The target is a bacterial ATP-dependent DNA ligase, an enzyme that seals breaks in the DNA backbone, and the chain shown may be just one of its domains.

Target sequence: MKFKCENQQEFVIGGYTNPQGERKGFGALLIGFYDQEGLQYAGKVGTGFTDSMLQKIKTDMTEVAQENCPFQHPGSLPSKEVHWLQPKMVCEVAFTEWTKTNKLRHPRFLGLRKDKPAKKVVKEM

Starting binder: DIFEYLDEQEDEAYKIVKDIIQKLAEEIGDEEKAKKLQRYQFDRVFSIFNELELEAEELLAENQ

Structure prediction before any mutation:
Amino acid sequence: MKFKCENQQEFVIGGYTNPQGERKGFGALLIGFYDQEGLQYAGKVGTGFTDSMLQKIKTDMTEVAQENCPFQHPGSLPSKEVHWLQPKMVCEVAFTEWTKTNKLRHPRFLGLRKDKPAKKVVKEM
Amino acid sequence: DIFEYLDEQEDEAYKIVKDIIQKLAEEIGDEEKAKKLQRYQFDRVFSIFNELELEAEELLAENQ
């Protein structure tokens, strides 16, 4: 077959934004991957969640909250308030490609991963 | 700067979509359908603005 498939891999959840309107939980997840310098920011994912996922994920995130940003060199973080997390939670995200600035195009949340250590999450492409 | 402007416009877009869907919910009398439509349209708002942010970032990096 010659059609383009989506890429997918694991990412570490490093923070989240406030929800929009009456949506519960959160707006978007700030995600990343490890390299030699530390946790690198790969962008935000704000789609792919059910209402029940939003609440469950939010509950898990409050238990690993921290004051400091876990991302190394966070040059293009959102200007809005971000709630930072200890870099322990891992998710799987589908996307079409990496940008030239190491962000995900068209990201979609697939689910949490509980079986992979965050420090083993690296850029696979 | 452009990123702050994009965030402001994104917030306004969510408000507009929410207001329209609330009016529609009143006309159809089906809160569950309106809620599903809002989630769908909010996902589209996020995607549009996230892609614009990525394009802006790349263009600014090219002009360094």
């Amino acid at each position: 077959m010659k059609f383009k498939c989506e890429n997918q891999q694991e990412f570490v959840i490093g923070g989240y934004t406030n929800p929009q309107g009456e949506r519960k939980g959160f707006g978007a997840l700030l995600i990343g991957f490890y390299d030699q310098e530390g946790l690198q920011y790969a962008g935000k994912v704000g789609t792919g969640f059910t209402d029940s996922m939003l609440q469950k994920i939010k509950t898990d995130m409050t238990e690993v909250a921290q004051e400091n940003c876990p991302f190394q060199h966070p040059g293009s973080l959102p200007s809005k308030e971000v709630h930072w997390l200890q870099p322990k939670m891992v998710c799987e995200v589908a996307f079409t490609e990496w940008t030239k600035t190491n962000k995900l195009r068209h990201p979609r949340f697939l689910g949490l991963r509980k079986d992979k250590p965050a420090k083993k999450v690296v850029k696979e492409m | 700067d452009i990123f702050e402007y994009l965030d402001e416009q994104e917030d306004e877009a969510y408000k507009i979509v929410k207001d329209i869907i609330q009016k529609l919910a009143e006309e159809i009398g089906d809160e569950e359908k309106a809620k599903k439509l809002q989630r769908y349209q909010f996902d589209r708002v996020f995607s549009i603005f996230n892609e614009l942010e990525l394009e802006a970032e790349e263009l600014l990096a090219e002009n360094q």

The site spans the target's strand residues A28, K44, V45 and R105 and nearby loops that include Q20 to R23, G46 to G48, K80, K100 and H106. The binder meets it with two helices, with mutated positions 7 to 22 on the first and 38 to 62 on the second. All structures and binding effects here are computed, and experiments would be needed to confirm them. Each variant is built on and compared with the incumbent, the best design so far.

Y14N/F46L/E58F alters both helices of the starting binder. Y14 rests on the target's Q20, F46 covers A28 and K44 to T47, and E58 touches T99, hydrogen bonds to the K100 backbone and pairs with R105. The variant is far less likely to bind, by the model, and has no reliable pose. Losing two aromatic rings and a salt bridge could explain this, though the effects cannot be separated.

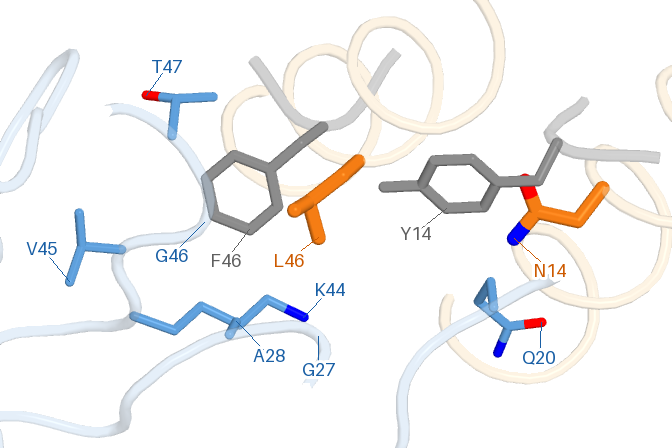
F46L and Y14N near the target's Q20, A28 and K44 to T47, with old side chains gray, new ones orange and target residues blue. Dashes in these pictures mark polar contacts in a single prediction; the text counts only contacts that most of the models share.

In D7N/K18R, the binder's D7 starts out hydrogen bonded to the target's S79 and lying against K80, while K18 only grazes E22. Computed binding is essentially unchanged, and the incumbent stays. N7 keeps the K80 contact without the hydrogen bonds, and R18 remains at the fringe, so the bonds to S79 appear dispensable.

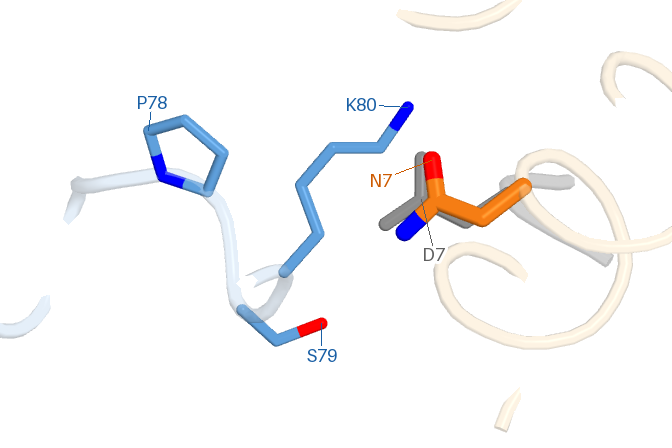
D7N beside the target's P78, S79 and K80.

Y14R/R39L/D43N replaces the tyrosine on the target's Q20, an aspartate against T47, and an arginine that bonds to the F49 backbone and pairs with D51 while sitting near the like-charged R23. The modelled interaction gets weaker. R14 hydrogen bonds to Q20, L39 lies against E22 and R23, and N43 bonds to R23. These gains may not repay the loss of the tyrosine ring, R39's polar contacts and a bond from D7 to S79.

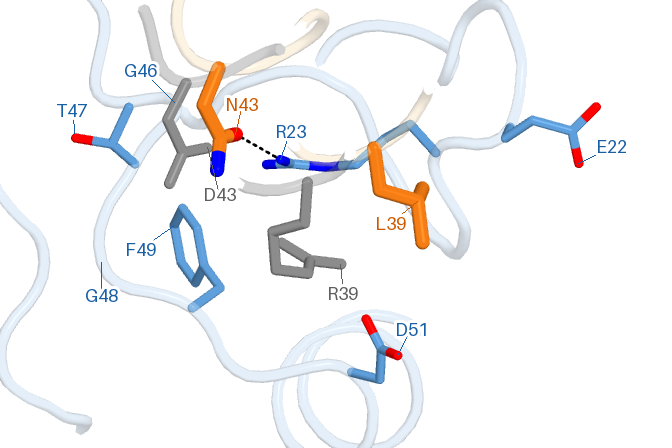
R39L and D43N with the target's E22, R23, T47, F49 and D51.

Q22N/E53Y combines a binder position that has no steady contact with one that forms a salt bridge to the target's K44. It is predicted to destabilize the complex greatly. Neither new residue engages the target, and E58 slips off T99. The missing charge partner for K44 is the likeliest cause, since position 22 makes no contact either way.

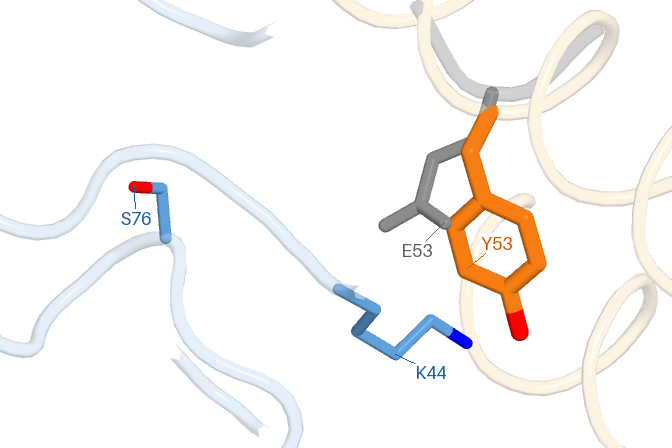
E53Y with the target's K44 and S76.

N50R/E55L changes an asparagine that brushes the target's K44, L104 and P107, and a glutamate paired with R105. Computed binding goes down. R50 presses its positive charge against K44, L55 finds no partner, and several neighboring contacts shift. Repulsion and the lost salt bridge may both contribute.

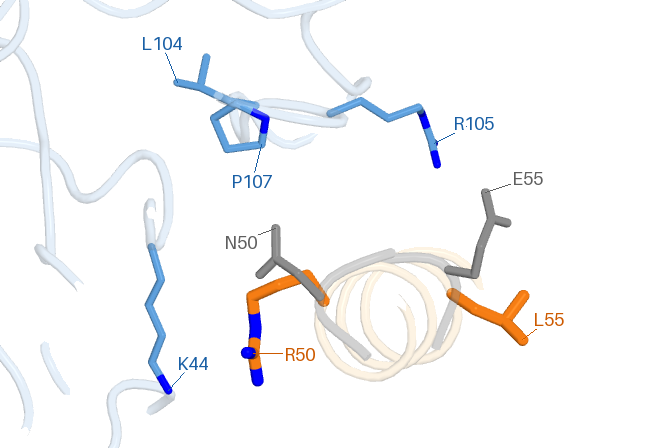
N50R and E55L near the target's K44, L104, R105 and P107.

E51K/E55V substitutes two binder glutamates that pair with the target's R105, with E51 also touching H106 and bonding to its backbone. By the model, this variant is less likely to bind. K51 keeps only the packing against H106, V55 makes no steady contact, and E58 loses its bond to K100. The arginine probably favors acidic neighbors over a lysine and a valine.

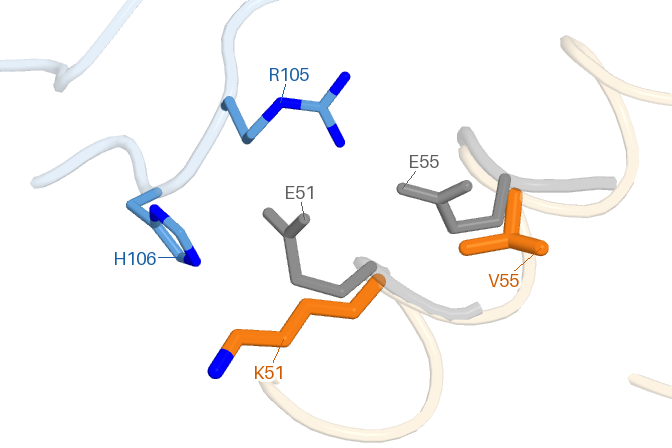
E51K and E55V beside the target's R105 and H106.

N50Y/E51H/E58W puts rings at the lightly engaged N50 and at two glutamates that pair with the target's R105 and bond to the backbone at H106 and K100. The modelled interaction gets much weaker, and no dependable pose emerges. Added bulk and lost negative charge are both plausible causes.

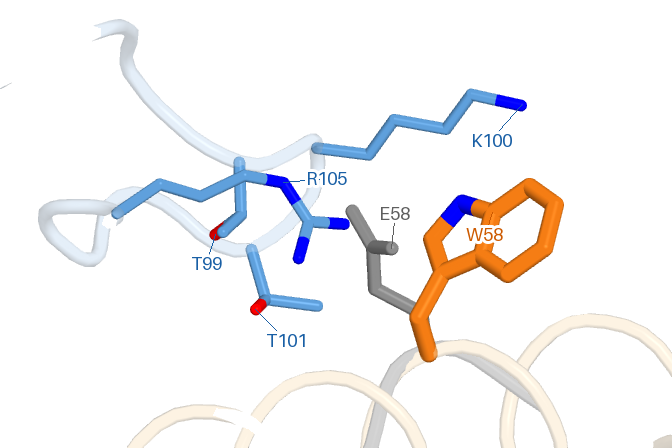
E58W laid onto the incumbent's pose, with the target's T99, K100, T101 and R105.

E57R/E58D reverses one charge and shortens the next side chain. E57 bonds to the target's S76 and T101 and pairs with K103, while E58 reaches T99, K100 and R105. The pair is predicted to destabilize the complex. R57 makes only a bond to the S76 backbone. D58 still pairs with R105 but bonds to T101 in place of the K100 backbone. A positive charge near K103, the shorter reach at 58, or both may be responsible.

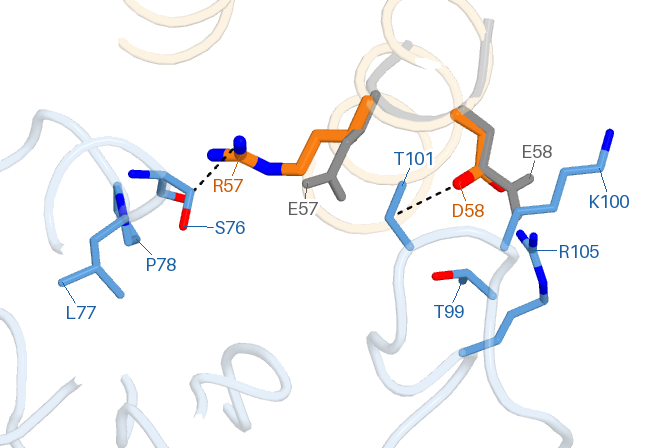
E58D and E57R among the target's S76, T99, K100, T101 and R105.

F46S/E53F exchanges the binder's ring over A28 and K44 to T47 for a small polar group, and its salt bridge to K44 for a ring. Computed binding goes down sharply, with no trustworthy pose. Serine presumably leaves the strand surface uncovered, and phenylalanine cannot balance the lysine's charge.

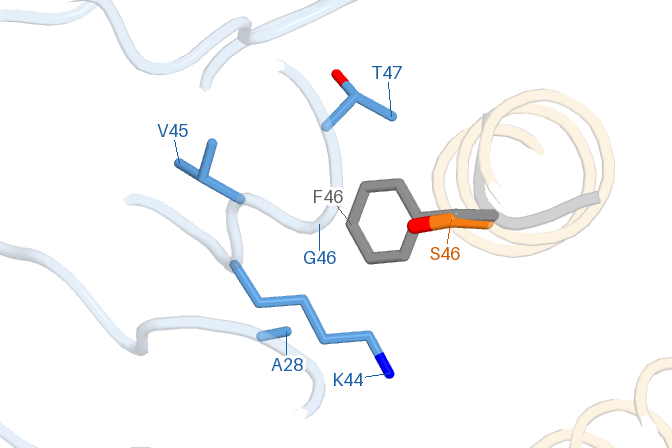
F46S with the target's A28 and K44 to T47.

E53S/L54F/E58D involves the binder's partner for K44, the leucine nestled among the target's T99, K103 and R105, and the glutamate reaching K100 and R105. The variant is much less likely to bind, by the model, and cannot be placed with confidence. D58 was compatible with a pose earlier, which casts suspicion on the lost K44 pairing or on crowding by F54.

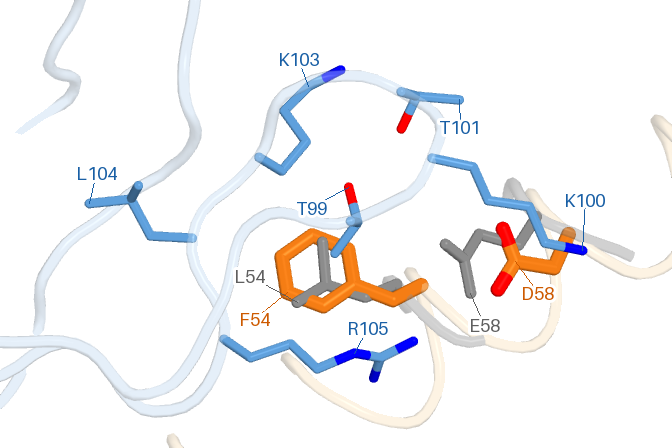
L54F and E58D near the target's T99, K100, K103 and R105.

D11S/F46W changes an aspartate paired with the target's K80 and the phenylalanine on A28 and K44 to T47. It is predicted to stabilize the complex and becomes the incumbent, so both mutations carry forward. W46 keeps the old ring's contacts and extends to P107. S11 hydrogen bonds to Q20, and the binder's E4 takes over the pairing with K80, while D7 loses a bond to S79 and F42 leaves Q20. Broader ring coverage and the new bond could each help.

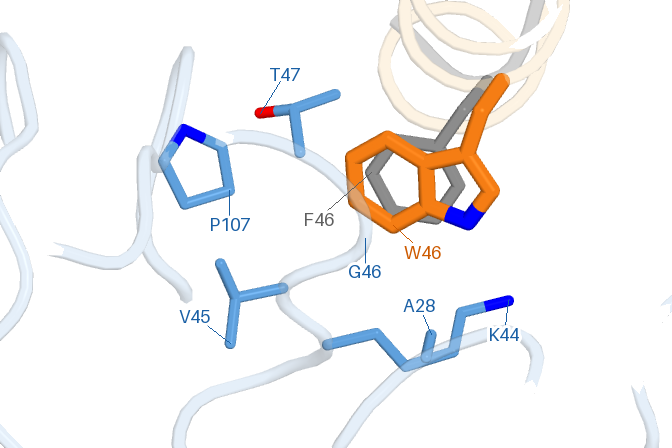
F46W with the target's A28, K44 to T47 and P107.

Q38I/E51K/E62D alters a glutamine that skims the target's E22, the glutamate engaging R105 and H106, and a glutamate paired with K100. The modelled interaction gets far weaker and has no reliable pose. K51 again appears in a setback, consistent with repulsion from R105, though the shorter acid at 62 or the isoleucine may add to it.

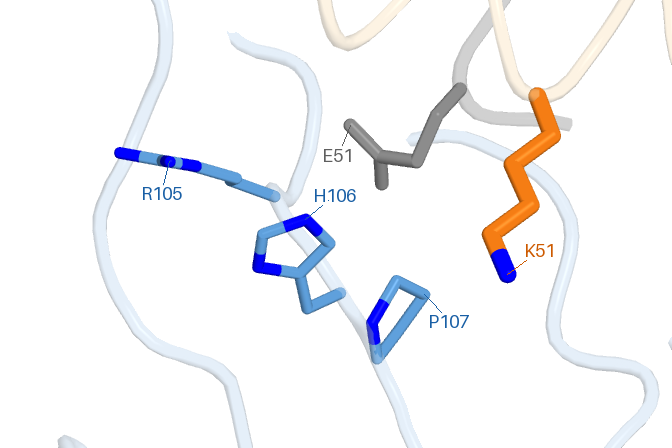
E51K beside the target's R105, H106 and P107.

For K18D/Q22K/F42Y, the incumbent has K18 in a salt bridge with the target's E22, Q22 free of steady contacts, and F42 against R23. Computed binding goes up, and this variant becomes the incumbent with all three mutations. Y42 lies against E22 and R23 and hydrogen bonds to the E22 backbone. D18 hardly reaches the target, K22 has no steady contact, and D7 settles against K80 as E4 lets go. The added hydroxyl is the most visible explanation, though it is not tested alone.

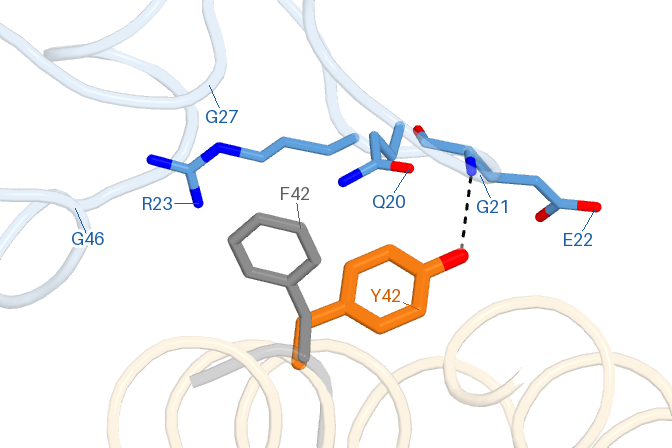
F42Y beside the target's loop from Q20 to R23.

R39M/D43N/W46F changes an arginine now only grazing the target's D51, the aspartate on T47, and the tryptophan spanning A28 to P107. The variant is about as likely to bind, by the model, and the incumbent stays. M39 and the binder's Q38 lean on E22, N43 stays on T47, and F46 gives up only P107. Either aromatic seems workable at 46, unless the new packing masks a loss, so tryptophan cannot take sole credit for the earlier gain.

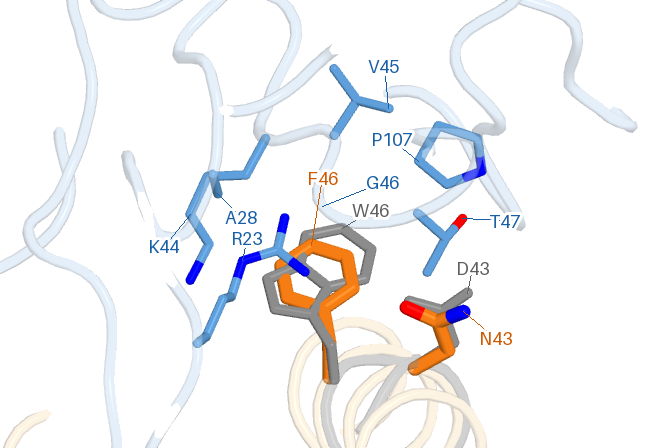
W46F and D43N with the target's R23, A28, K44 to T47 and P107.

R39Q/E57H revisits the arginine near the target's D51, along with the glutamate that bonds to T101 and pairs with K103. The modelled interaction holds about level, so neither mutation is kept. Q39 hydrogen bonds to D51 and H57 rests on S76. E58 switches its bond from K100 to T101, while D7 and S11 lose their contacts. The K103 salt bridge appears replaceable, at least with these compensations.

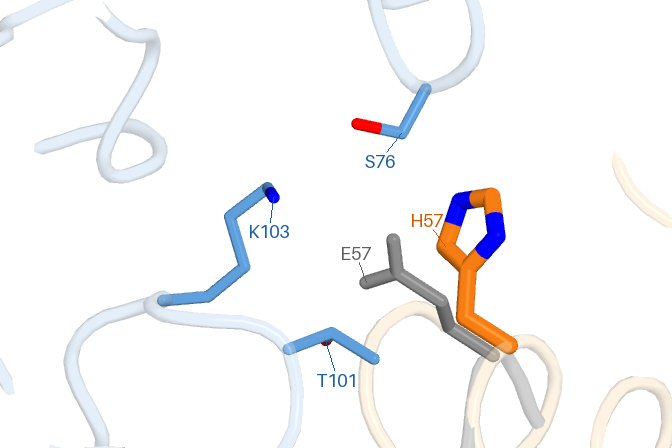
E57H with the target's S76, T101 and K103.

Y14L/E55N/E58F replaces the ring on the target's Q20, a glutamate now at the edge of R105, and the glutamate that binds R105 and the K100 backbone. It is predicted to destabilize the complex severely, leaving no credible pose. As in Y14N/F46L/E58F, both Y14 and E58 are gone, so either could account for the drop.

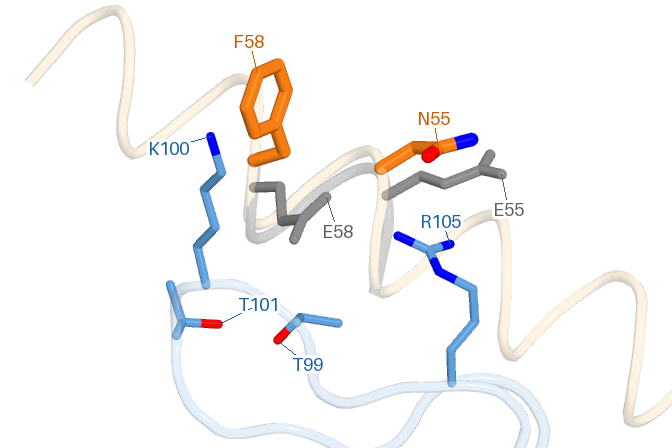
E58F and E55N near the target's T99, K100, T101 and R105.

Y42N/E57Y takes the binder's tyrosine from the target's E22 and R23 and puts a tyrosine where glutamate meets T101 and K103. Computed binding goes down steeply. N42 scarcely reaches E22, Y57 lies against K103, and E58 loses its salt bridge to R105, although D43 gains one to R23. Since histidine is tolerated at 57, the lost ring at 42 and the disturbance of E58 are likelier causes than the loss of charge at 57 alone.

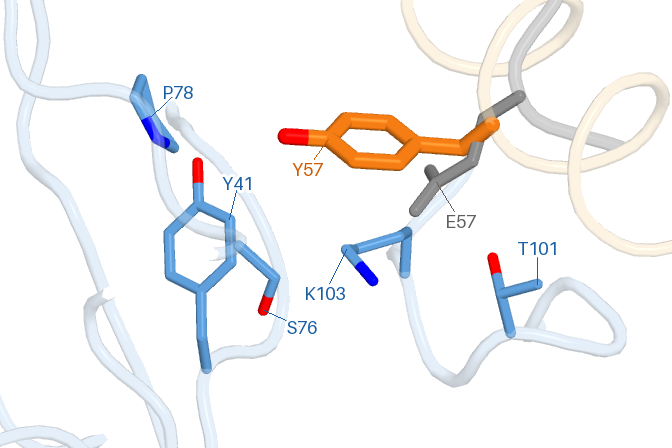
E57Y near the target's S76, P78, T101 and K103.

The best design overall carries D11S/K18D/Q22K/F42Y/F46W. It has a confidently modelled interface and is predicted to bind better than the start.

Final binder: DIFEYLDEQESEAYKIVDDIIKKLAEEIGDEEKAKKLQRYQYDRVWSIFNELELEAEELLAENQ

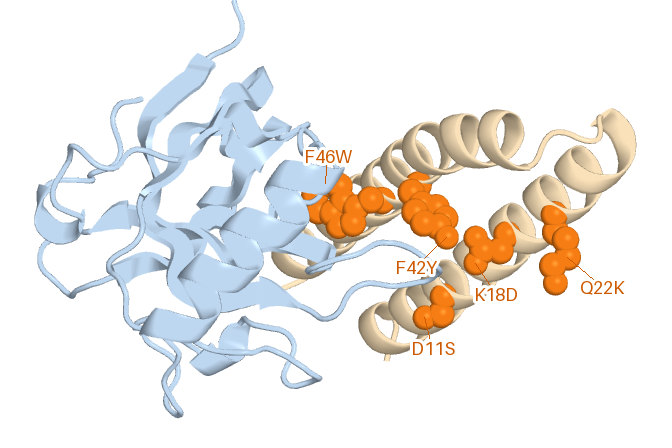
The final complex, with the target pale blue, the binder pale orange and side chains that differ from the start as orange spheres.

The predictions favor a binder whose second helix combines aromatic packing with an acidic face, although every variant changes several positions and the individual roles are inferred. Position 46 suits tryptophan or phenylalanine over the target's A28 and K44 to T47. Position 42 suits a ring, preferably tyrosine, against E22 and R23. On the first helix, Y14 and S11 hold Q20, and every variant replacing Y14 fares worse.

The target's basic residues favor glutamates at binder positions 51 and 58 for R105, 53 for K44 and, less certainly, 62 for K100, with L54 packed against T99, K103 and R105. Positions 7, 18, 39 and 43 look more permissive, and 57 accepts histidine. The changes to avoid, by the model, are small or aliphatic replacements for the aromatic residues, positive charge at 50, 51 or 57, and bulky rings at 53, 54 or 58.